# Nanobody substitutions against a bacterial divalent cation tolerance protein

Target: MTAIAVVTTVGSKKEARTMARALVEAKLAACAQISRIESVYAWKGRIEHGKEYRLLFKTTAEQYDAVESAIRGLHSYELPAIHAFAFERVSAPYADWIESSTR

Starting nanobody (both chains numbered sequentially): QLQLVESGGGLVQPGGSLRLSCEASGFAVSTNNMGWYRQAPGKQRELVAYITKLGVTDYADSVKGRFTISRDNAKNTVYLQMNSLRPEDTAIYYCAKLKIFGEHIRASYWGKGTPVTVSS

In silico complex, binder last:
């Protein structure tokens, strides 16, 4: 069992809180962290500046497909940013807590 | 095959209320982003309210606190409750199925519109 972080970005605080609650209640993630972010990106030939909310879900590699599927089903964006990274090093009690708090 | 049918528009005095309805066919409102646009004569069309797949709502500043978007998934219908109406709310109101790309929102399909006139 490998602990991972799964990251996505949403356009409002309400959407972030609602999605975070949904995944944690379903035990797809042990926790969700929400942060306010600024985004800079190209859009139709212009550089745009936006304000969004980043969610970081702590979960397991075994759960990745279920977590991605849940995010896609709830997400309002046509092309949601969804990616994951493993912890190169992680304390064993923390990893155990993530595992025991997920399906 | 997709259809959006708006109703509930009409003539109303300032301070009055109207409830617009938008019945969808060919897709489920529960699994789509939906919104209301309006277009006053000689003006550009503007998004006034939307509801995401997750049920999260947002509003243009000009209508915030006066308008409420909601949906009834069983009736496949989206509503716009418009309270404390003002003459500047006079417009044709269009229901739309939305695509959202970050902060950019685009209507992918439009209803035919329902006219609303606010006048004393």
């Amino acid at each position: 069992m490998t602990a991972i972080a799964v990251v996505t970005t949403v356009g409002s605080k309400k959407e972030a809180r609602t999605m975070a609650r949904a995944l944690v209640e379903a035990k797809l993630a042990a926790c969700a962290q929400i942060s306010r972010i600024e985004s800079v990106y190209a859009w139709k030939g212009r550089i745009e500046h936006g304000k969004e909310y980043r969610l970081l879900f702590k979960t397991t590699a075994e759960q990745y497909d279920a977590v991605e599927s849940a995010i896609r089903g709830l997400h309002s964006y046509e092309l949601p940013a969804i990616h994951a990274f493993a912890f190169e090093r992680v304390s064993a009690p923390y990893a155990d807590w993530i595992e025991s708090s997920t399906r | 095959q997709l259809q959006l049918v708006e109703s509930g528009g009409g003539l109303v005095q300032p301070g009055g209320s109207l409830r617009l309805s938008c019945e969808a066919s060919g897709f489920a409102v529960s699994t789509n982003n939906m919104g209301w646009y309006r277009q006053a004569p000689g003006k550009q069309r503007e998004l006034v309210a939307y509801i995401t797949k997750l049920g999260v709502t947002d509003y243009a500043d000009s209508v915030k606190g006066r308008f409420t978007i909601s949906r009834d998934n069983a009736k496949n219908t989206v509503y716009l409750q418009m309270n404390s109406l003002r003459p500047e709310d006079t417009a044709i109101y269009y229901c739309a199925k939305l695509k959202i790309f970050g902060e950019h929102i685009r209507a992918s399909y439009w209803g035919k519109g329902t006219p609303v006139t606010v006048s004393s």

All structures and binding outcomes were computed, and none was checked by experiment.

## Variant 1: Asp56, Asn101, Leu104

With aspartate in place of Val56, asparagine in place of Phe101 and leucine in place of His104, the nanobody was a far poorer predicted binder. It could not be placed reliably. Originally, Val56 had touched target Lys14 and Glu15, and both replaced rings had met target Trp43. No substitution could be blamed individually.

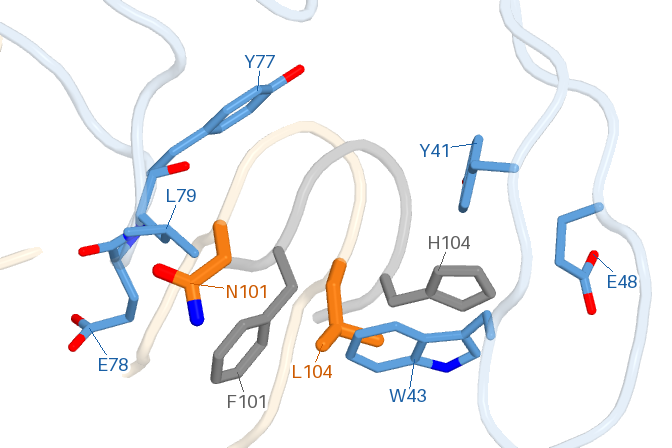
Leu104 and Asn101 overlaid on the earlier pose near target Tyr41 and Trp43, with old side chains gray, new ones orange and target residues blue. Here and below, any dashes link polar atoms that lie close in one sampled model; the discussion ignores those that don't recur across predictions.

## Variant 2: His54

Histidine in place of Leu54 gave a far poorer predicted binder with no dependable pose. This CDR2 leucine had rested against target Glu15, Thr18, Met19 and Leu74, a partly hydrophobic helical surface that probably suited a rigid, polar ring badly.

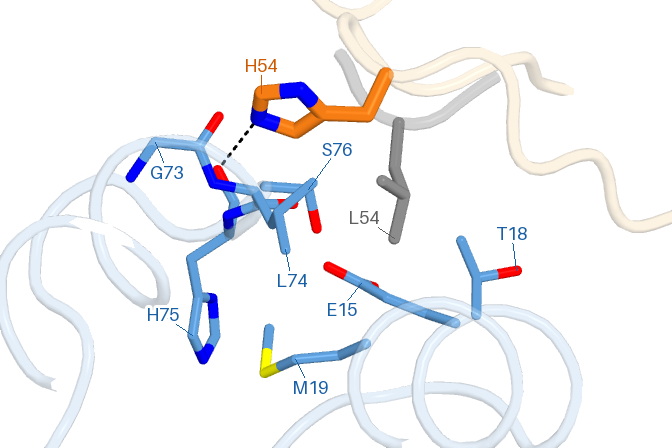
Histidine in place of Leu54, near target Thr18, Met19 and Leu74.

## Variant 3: Asp102

Aspartate in place of Gly102, in CDR3, made a much poorer predicted binder whose position was uncertain. Glycine had only grazed target Glu52 and Tyr77, and the added carboxylate may have been repelled by that glutamate.

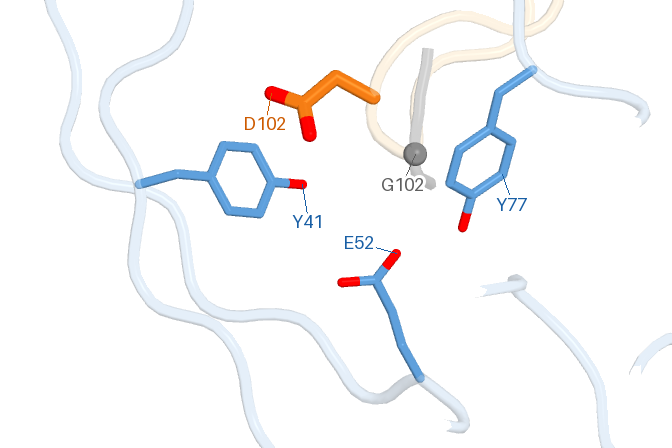
Asp102 overlaid on the earlier pose near target Glu52 and Tyr77.

## Variant 4: Lys102

Lysine in place of Gly102 produced a better predicted binder, which became the working design. Where glycine had offered little, lysine lay against target Tyr41 and Tyr77 and formed a salt bridge with target Glu52. Alongside the aspartate result, this suggested a preference for positive charge. Binder Glu103 gained a hydrogen bond to target Tyr41 but came near the like-charged target Glu48.

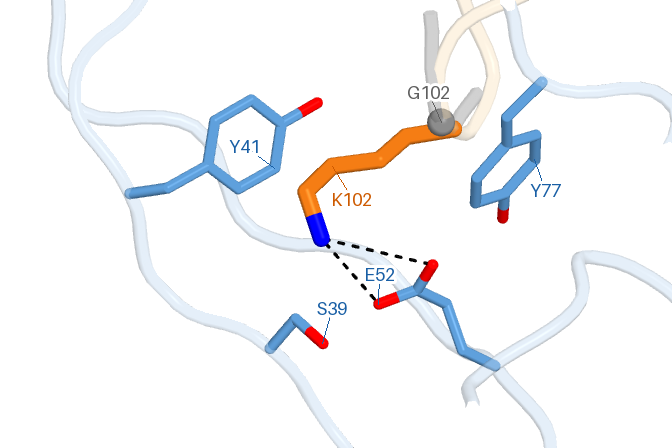
Lysine in place of Gly102, near target Tyr41, Glu52 and Tyr77.

## Variant 5: His54, His99

Combining histidine in place of Leu54 with histidine in place of Lys99 yielded a far poorer predicted binder, without a reliable pose. Lys99 had touched target Glu78, but its importance remained unclear because His54 alone had already been damaging.

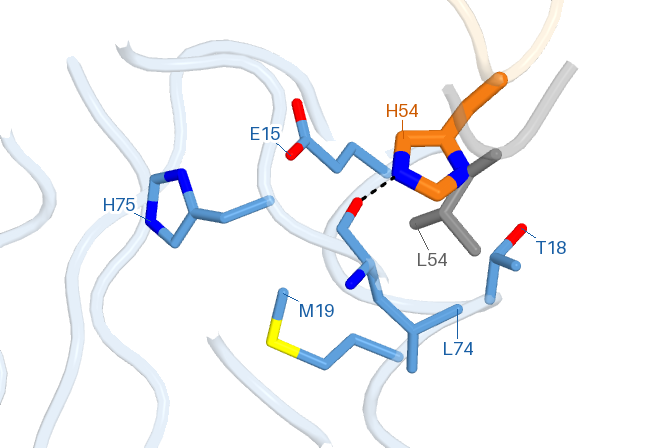
Histidine in place of Leu54, near target Glu15, Thr18 and Leu74.

## Variant 6: Leu52, Thr99

Leucine in place of Thr52 and threonine in place of Lys99 left an about equally good predicted binder, and the working design stood. The new residues kept the respective contacts with target Ser76 and Glu78, suggesting that neither the old hydroxyl nor the charge was essential.

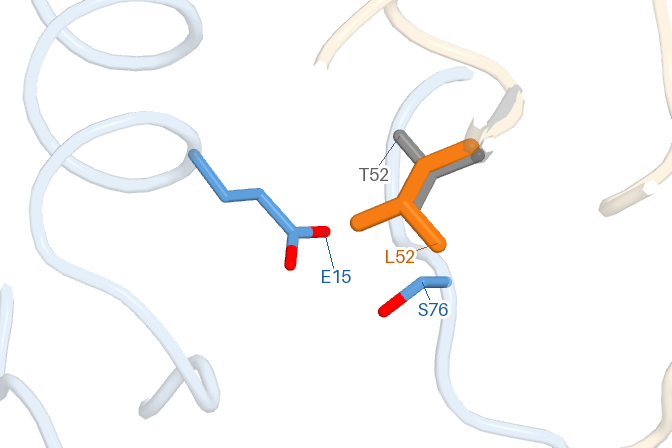
Leucine in place of Thr52, near target Glu15 and Ser76.

## Variant 7: Leu52, Thr99, Arg103

A better predicted binder came from leucine in place of Thr52, threonine in place of Lys99 and arginine in place of Glu103. All three entered the working design. The first two had been neutral together, which pointed to arginine. It gave up the hydrogen bond to target Tyr41, but replaced a likely repulsion from target Glu48 with a salt bridge and hydrogen-bonded to the backbone of target His49.

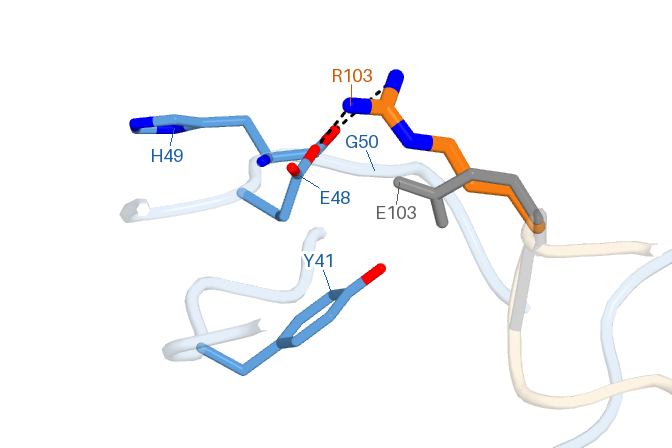
Arginine in place of Glu103, near target Tyr41, Glu48 and His49.

## Variant 8: Ile53, Met100, Arg104

The variant with isoleucine in place of Lys53, methionine in place of Ile100 and arginine in place of His104 was a far poorer predicted binder. Methionine preserved its predecessor's contacts, but Ile53 lost the hydrogen bond to the backbone of target His75, and Arg104 the one to target Tyr41. Arg104 also paired with target Glu48 while binder Arg103 lost that bridge, suggesting competition.

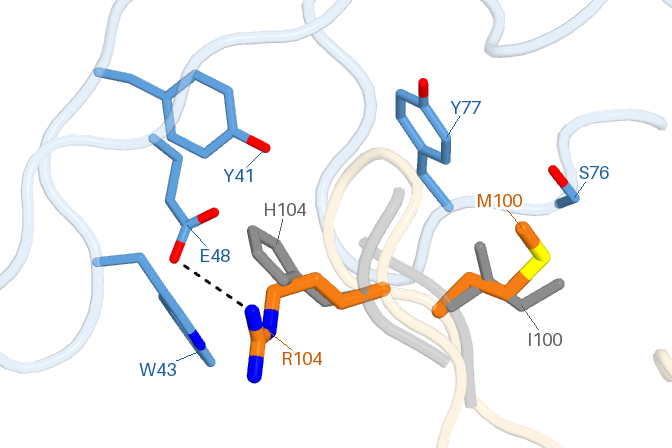
Binder Met100 and Arg104 near target Trp43, Glu48 and Tyr77.

## Variant 9: Leu57, Phe102, Arg104

Leucine in place of Thr57, phenylalanine in place of Lys102 and arginine in place of His104 resulted in a much poorer predicted binder. Position 57 remained peripheral. Phe102 still touched target Tyr41 but could not form the salt bridge to target Glu52, and Arg104 again took target Glu48 from binder Arg103. Either disruption could have contributed.

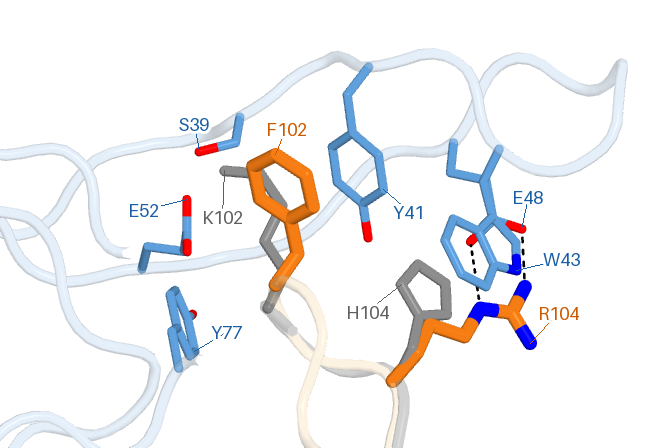
Binder Phe102 and Arg104 near target Tyr41, Glu48 and Glu52.

## Variant 10: Met54, Lys103

With methionine in place of Leu54 and lysine in place of Arg103, the nanobody was a better predicted binder and became the working design. Flexible, nonpolar methionine stayed against target Thr18 and Leu74 while trading target Met19 for Glu15. Lysine preserved arginine's interactions, and binder Lys53 regained a hydrogen bond to the backbone of target Arg72. The gain could not be assigned to either substitution alone.

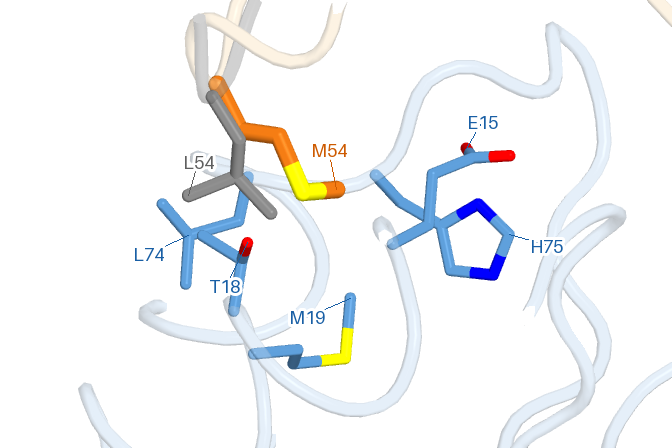
Methionine in place of Leu54, near target Glu15, Thr18 and Leu74.

## Variant 11: Tyr53, Gly101, Tyr103

Tyrosine in place of Lys53, glycine in place of Phe101 and tyrosine in place of Lys103 made a far poorer predicted binder. No trustworthy pose emerged. The replaced side chains had supplied hydrogen bonds to the target backbone, hydrophobic contact with target Trp43 and Leu79, and the salt bridge to target Glu48.

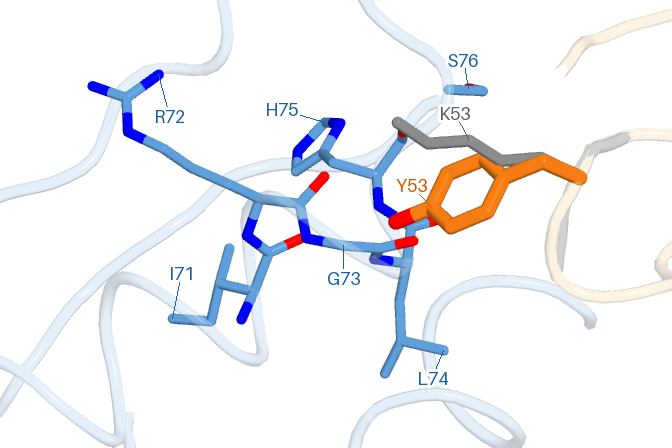
Tyr53 overlaid on the earlier pose near target Arg72, Leu74 and His75.

## Variant 12: Glu58, Thr100, Tyr101

Glutamate in place of Asp58, threonine in place of Ile100 and tyrosine in place of Phe101 gave a comparable predicted binder, which was not carried forward. Glu58 stayed marginal. Thr100 exchanged nonpolar contact for hydrogen bonds to target Ser76 and kept the backbone bond to target Glu78. Tyr101 maintained a ring against target Trp43 and Leu79 and also reached target Tyr77.

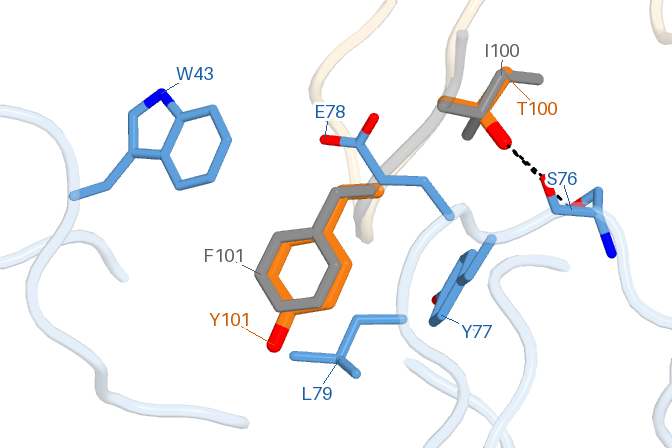
Binder Thr100 and Tyr101 near target Trp43, Ser76 and Leu79.

## Variant 13: Lys54, Glu57

A far poorer predicted binder resulted from lysine in place of Met54 and glutamate in place of Thr57. Lys54 retained target Leu74 but lost target Glu15 and Thr18, while position 57 lost its backbone hydrogen bond to target Lys14. This fitted a nonpolar preference at position 54, although the effects were not separated.

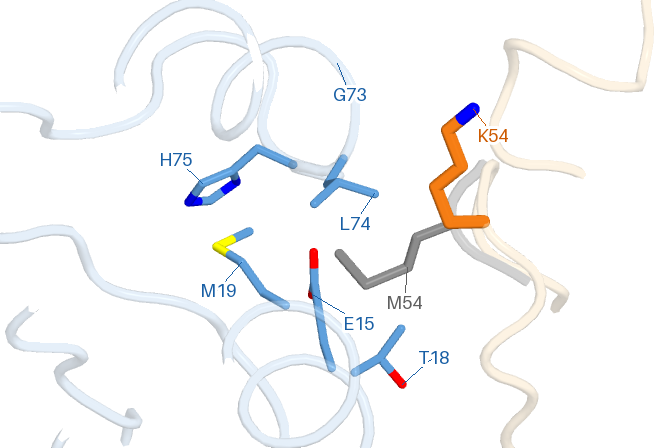
Lysine in place of Met54, near target Glu15, Thr18 and Leu74.

## Variant 14: Ile56, Leu101, Lys106

Carrying isoleucine in place of Val56, leucine in place of Phe101 and lysine in place of Arg106, this variant was a much poorer predicted binder. Ile56 and Leu101 kept the same partners, and Arg106 had hardly reached the target, so local contacts explained little. Elsewhere, binder Lys53, Thr57 and Lys102 lost interactions with target Leu74, Lys14 and Tyr77, respectively, perhaps because the loops shifted.

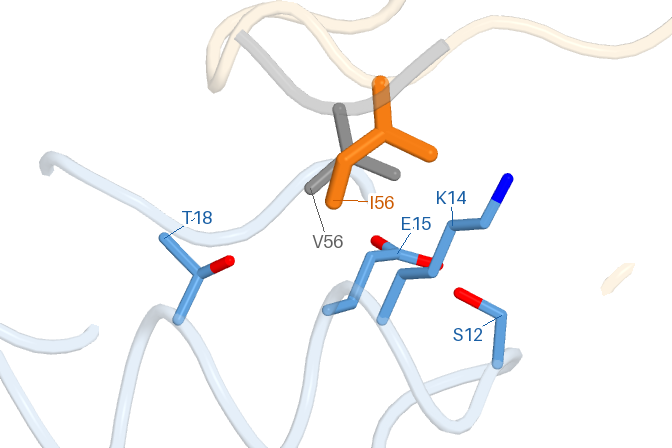
Isoleucine in place of Val56, near target Lys14 and Glu15.

## Variant 15: Asn58, Asn102

Asparagine in place of both Asp58 and Lys102 gave a poorer predicted binder. Asp58 had only brushed target Lys14, making position 102 the likelier cause. The short, neutral Asn102 touched target Tyr41 but no longer reached target Glu52 or Tyr77, and binder Lys103 lost its bridge to target Glu48.

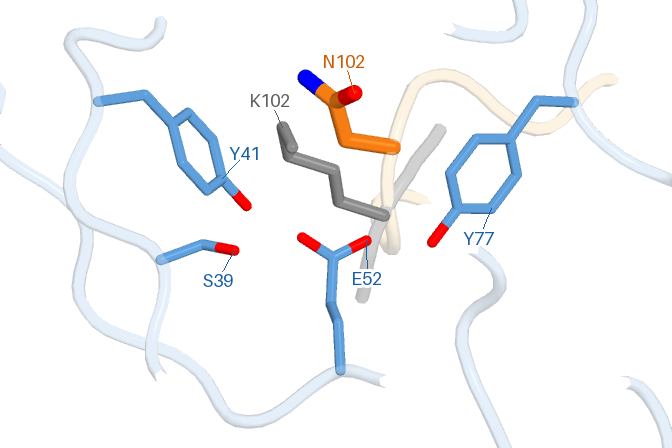
Asparagine in place of Lys102, near target Tyr41, Glu52 and Tyr77.

## Variant 16: Ser33, Arg100, Met104

Serine in place of Asn33, arginine in place of Ile100 and methionine in place of His104 produced a far poorer predicted binder. Ser33, in CDR1, lost the hydrogen bond to the backbone of target Ser76, and Met104 the one to target Tyr41. Binder Lys103 also lost its bridge to target Glu48. A new salt bridge from Arg100 to target Glu15 apparently did not compensate.

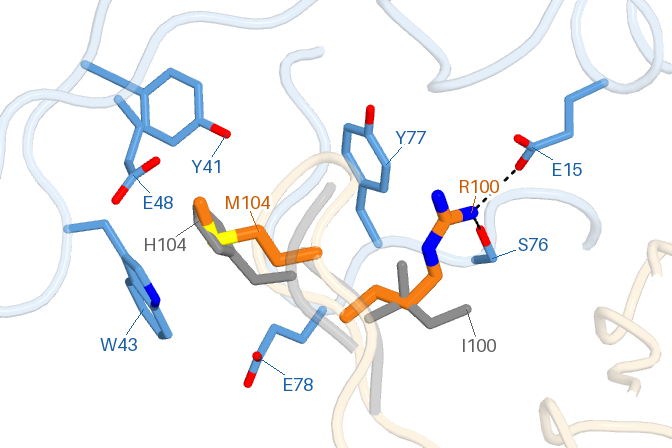
Binder Arg100 and Met104 near target Glu15, Tyr41 and Trp43.

## Substitutions retained: Leu52, Met54, Thr99, Lys102, Lys103

Variant 10 was the best overall, and a far better predicted binder than the starting nanobody.

Final sequence: QLQLVESGGGLVQPGGSLRLSCEASGFAVSTNNMGWYRQAPGKQRELVAYILKMGVTDYADSVKGRFTISRDNAKNTVYLQMNSLRPEDTAIYYCAKLTIFKKHIRASYWGKGTPVTVSS

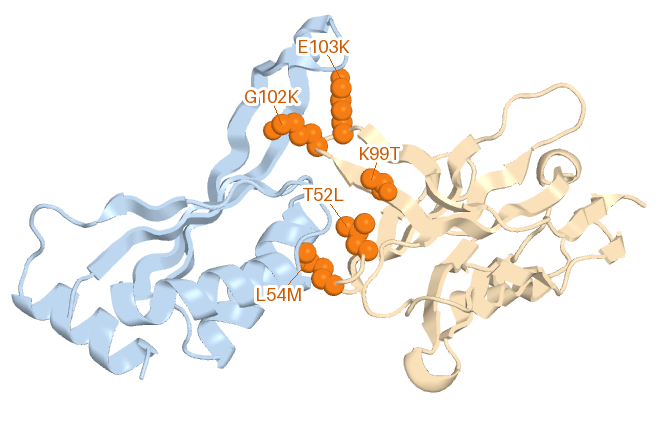
The final complex, with the target pale blue, the binder pale orange and side chains differing from the start as orange spheres.

The predictions favored long, positive side chains at binder positions 102 and 103, facing target Glu52 and Glu48. Beside them, they favored an aromatic ring at 101 against target Trp43 and histidine at 104 bonded to target Tyr41, though that evidence came from combined substitutions. Binder position 54 suited leucine or methionine against the target helices. Binder Asn33, Lys53 and the main chain at 100 held the target backbone between Arg72 and Glu78, while positions 52 and 99 tolerated change.

The clearest choices to avoid were acidic residues at 102 or 103 and histidine at 54. Less directly, the predictions argued against lysine at 54, removing the ring at 101 and replacing His104, even with an arginine able to form its own salt bridge.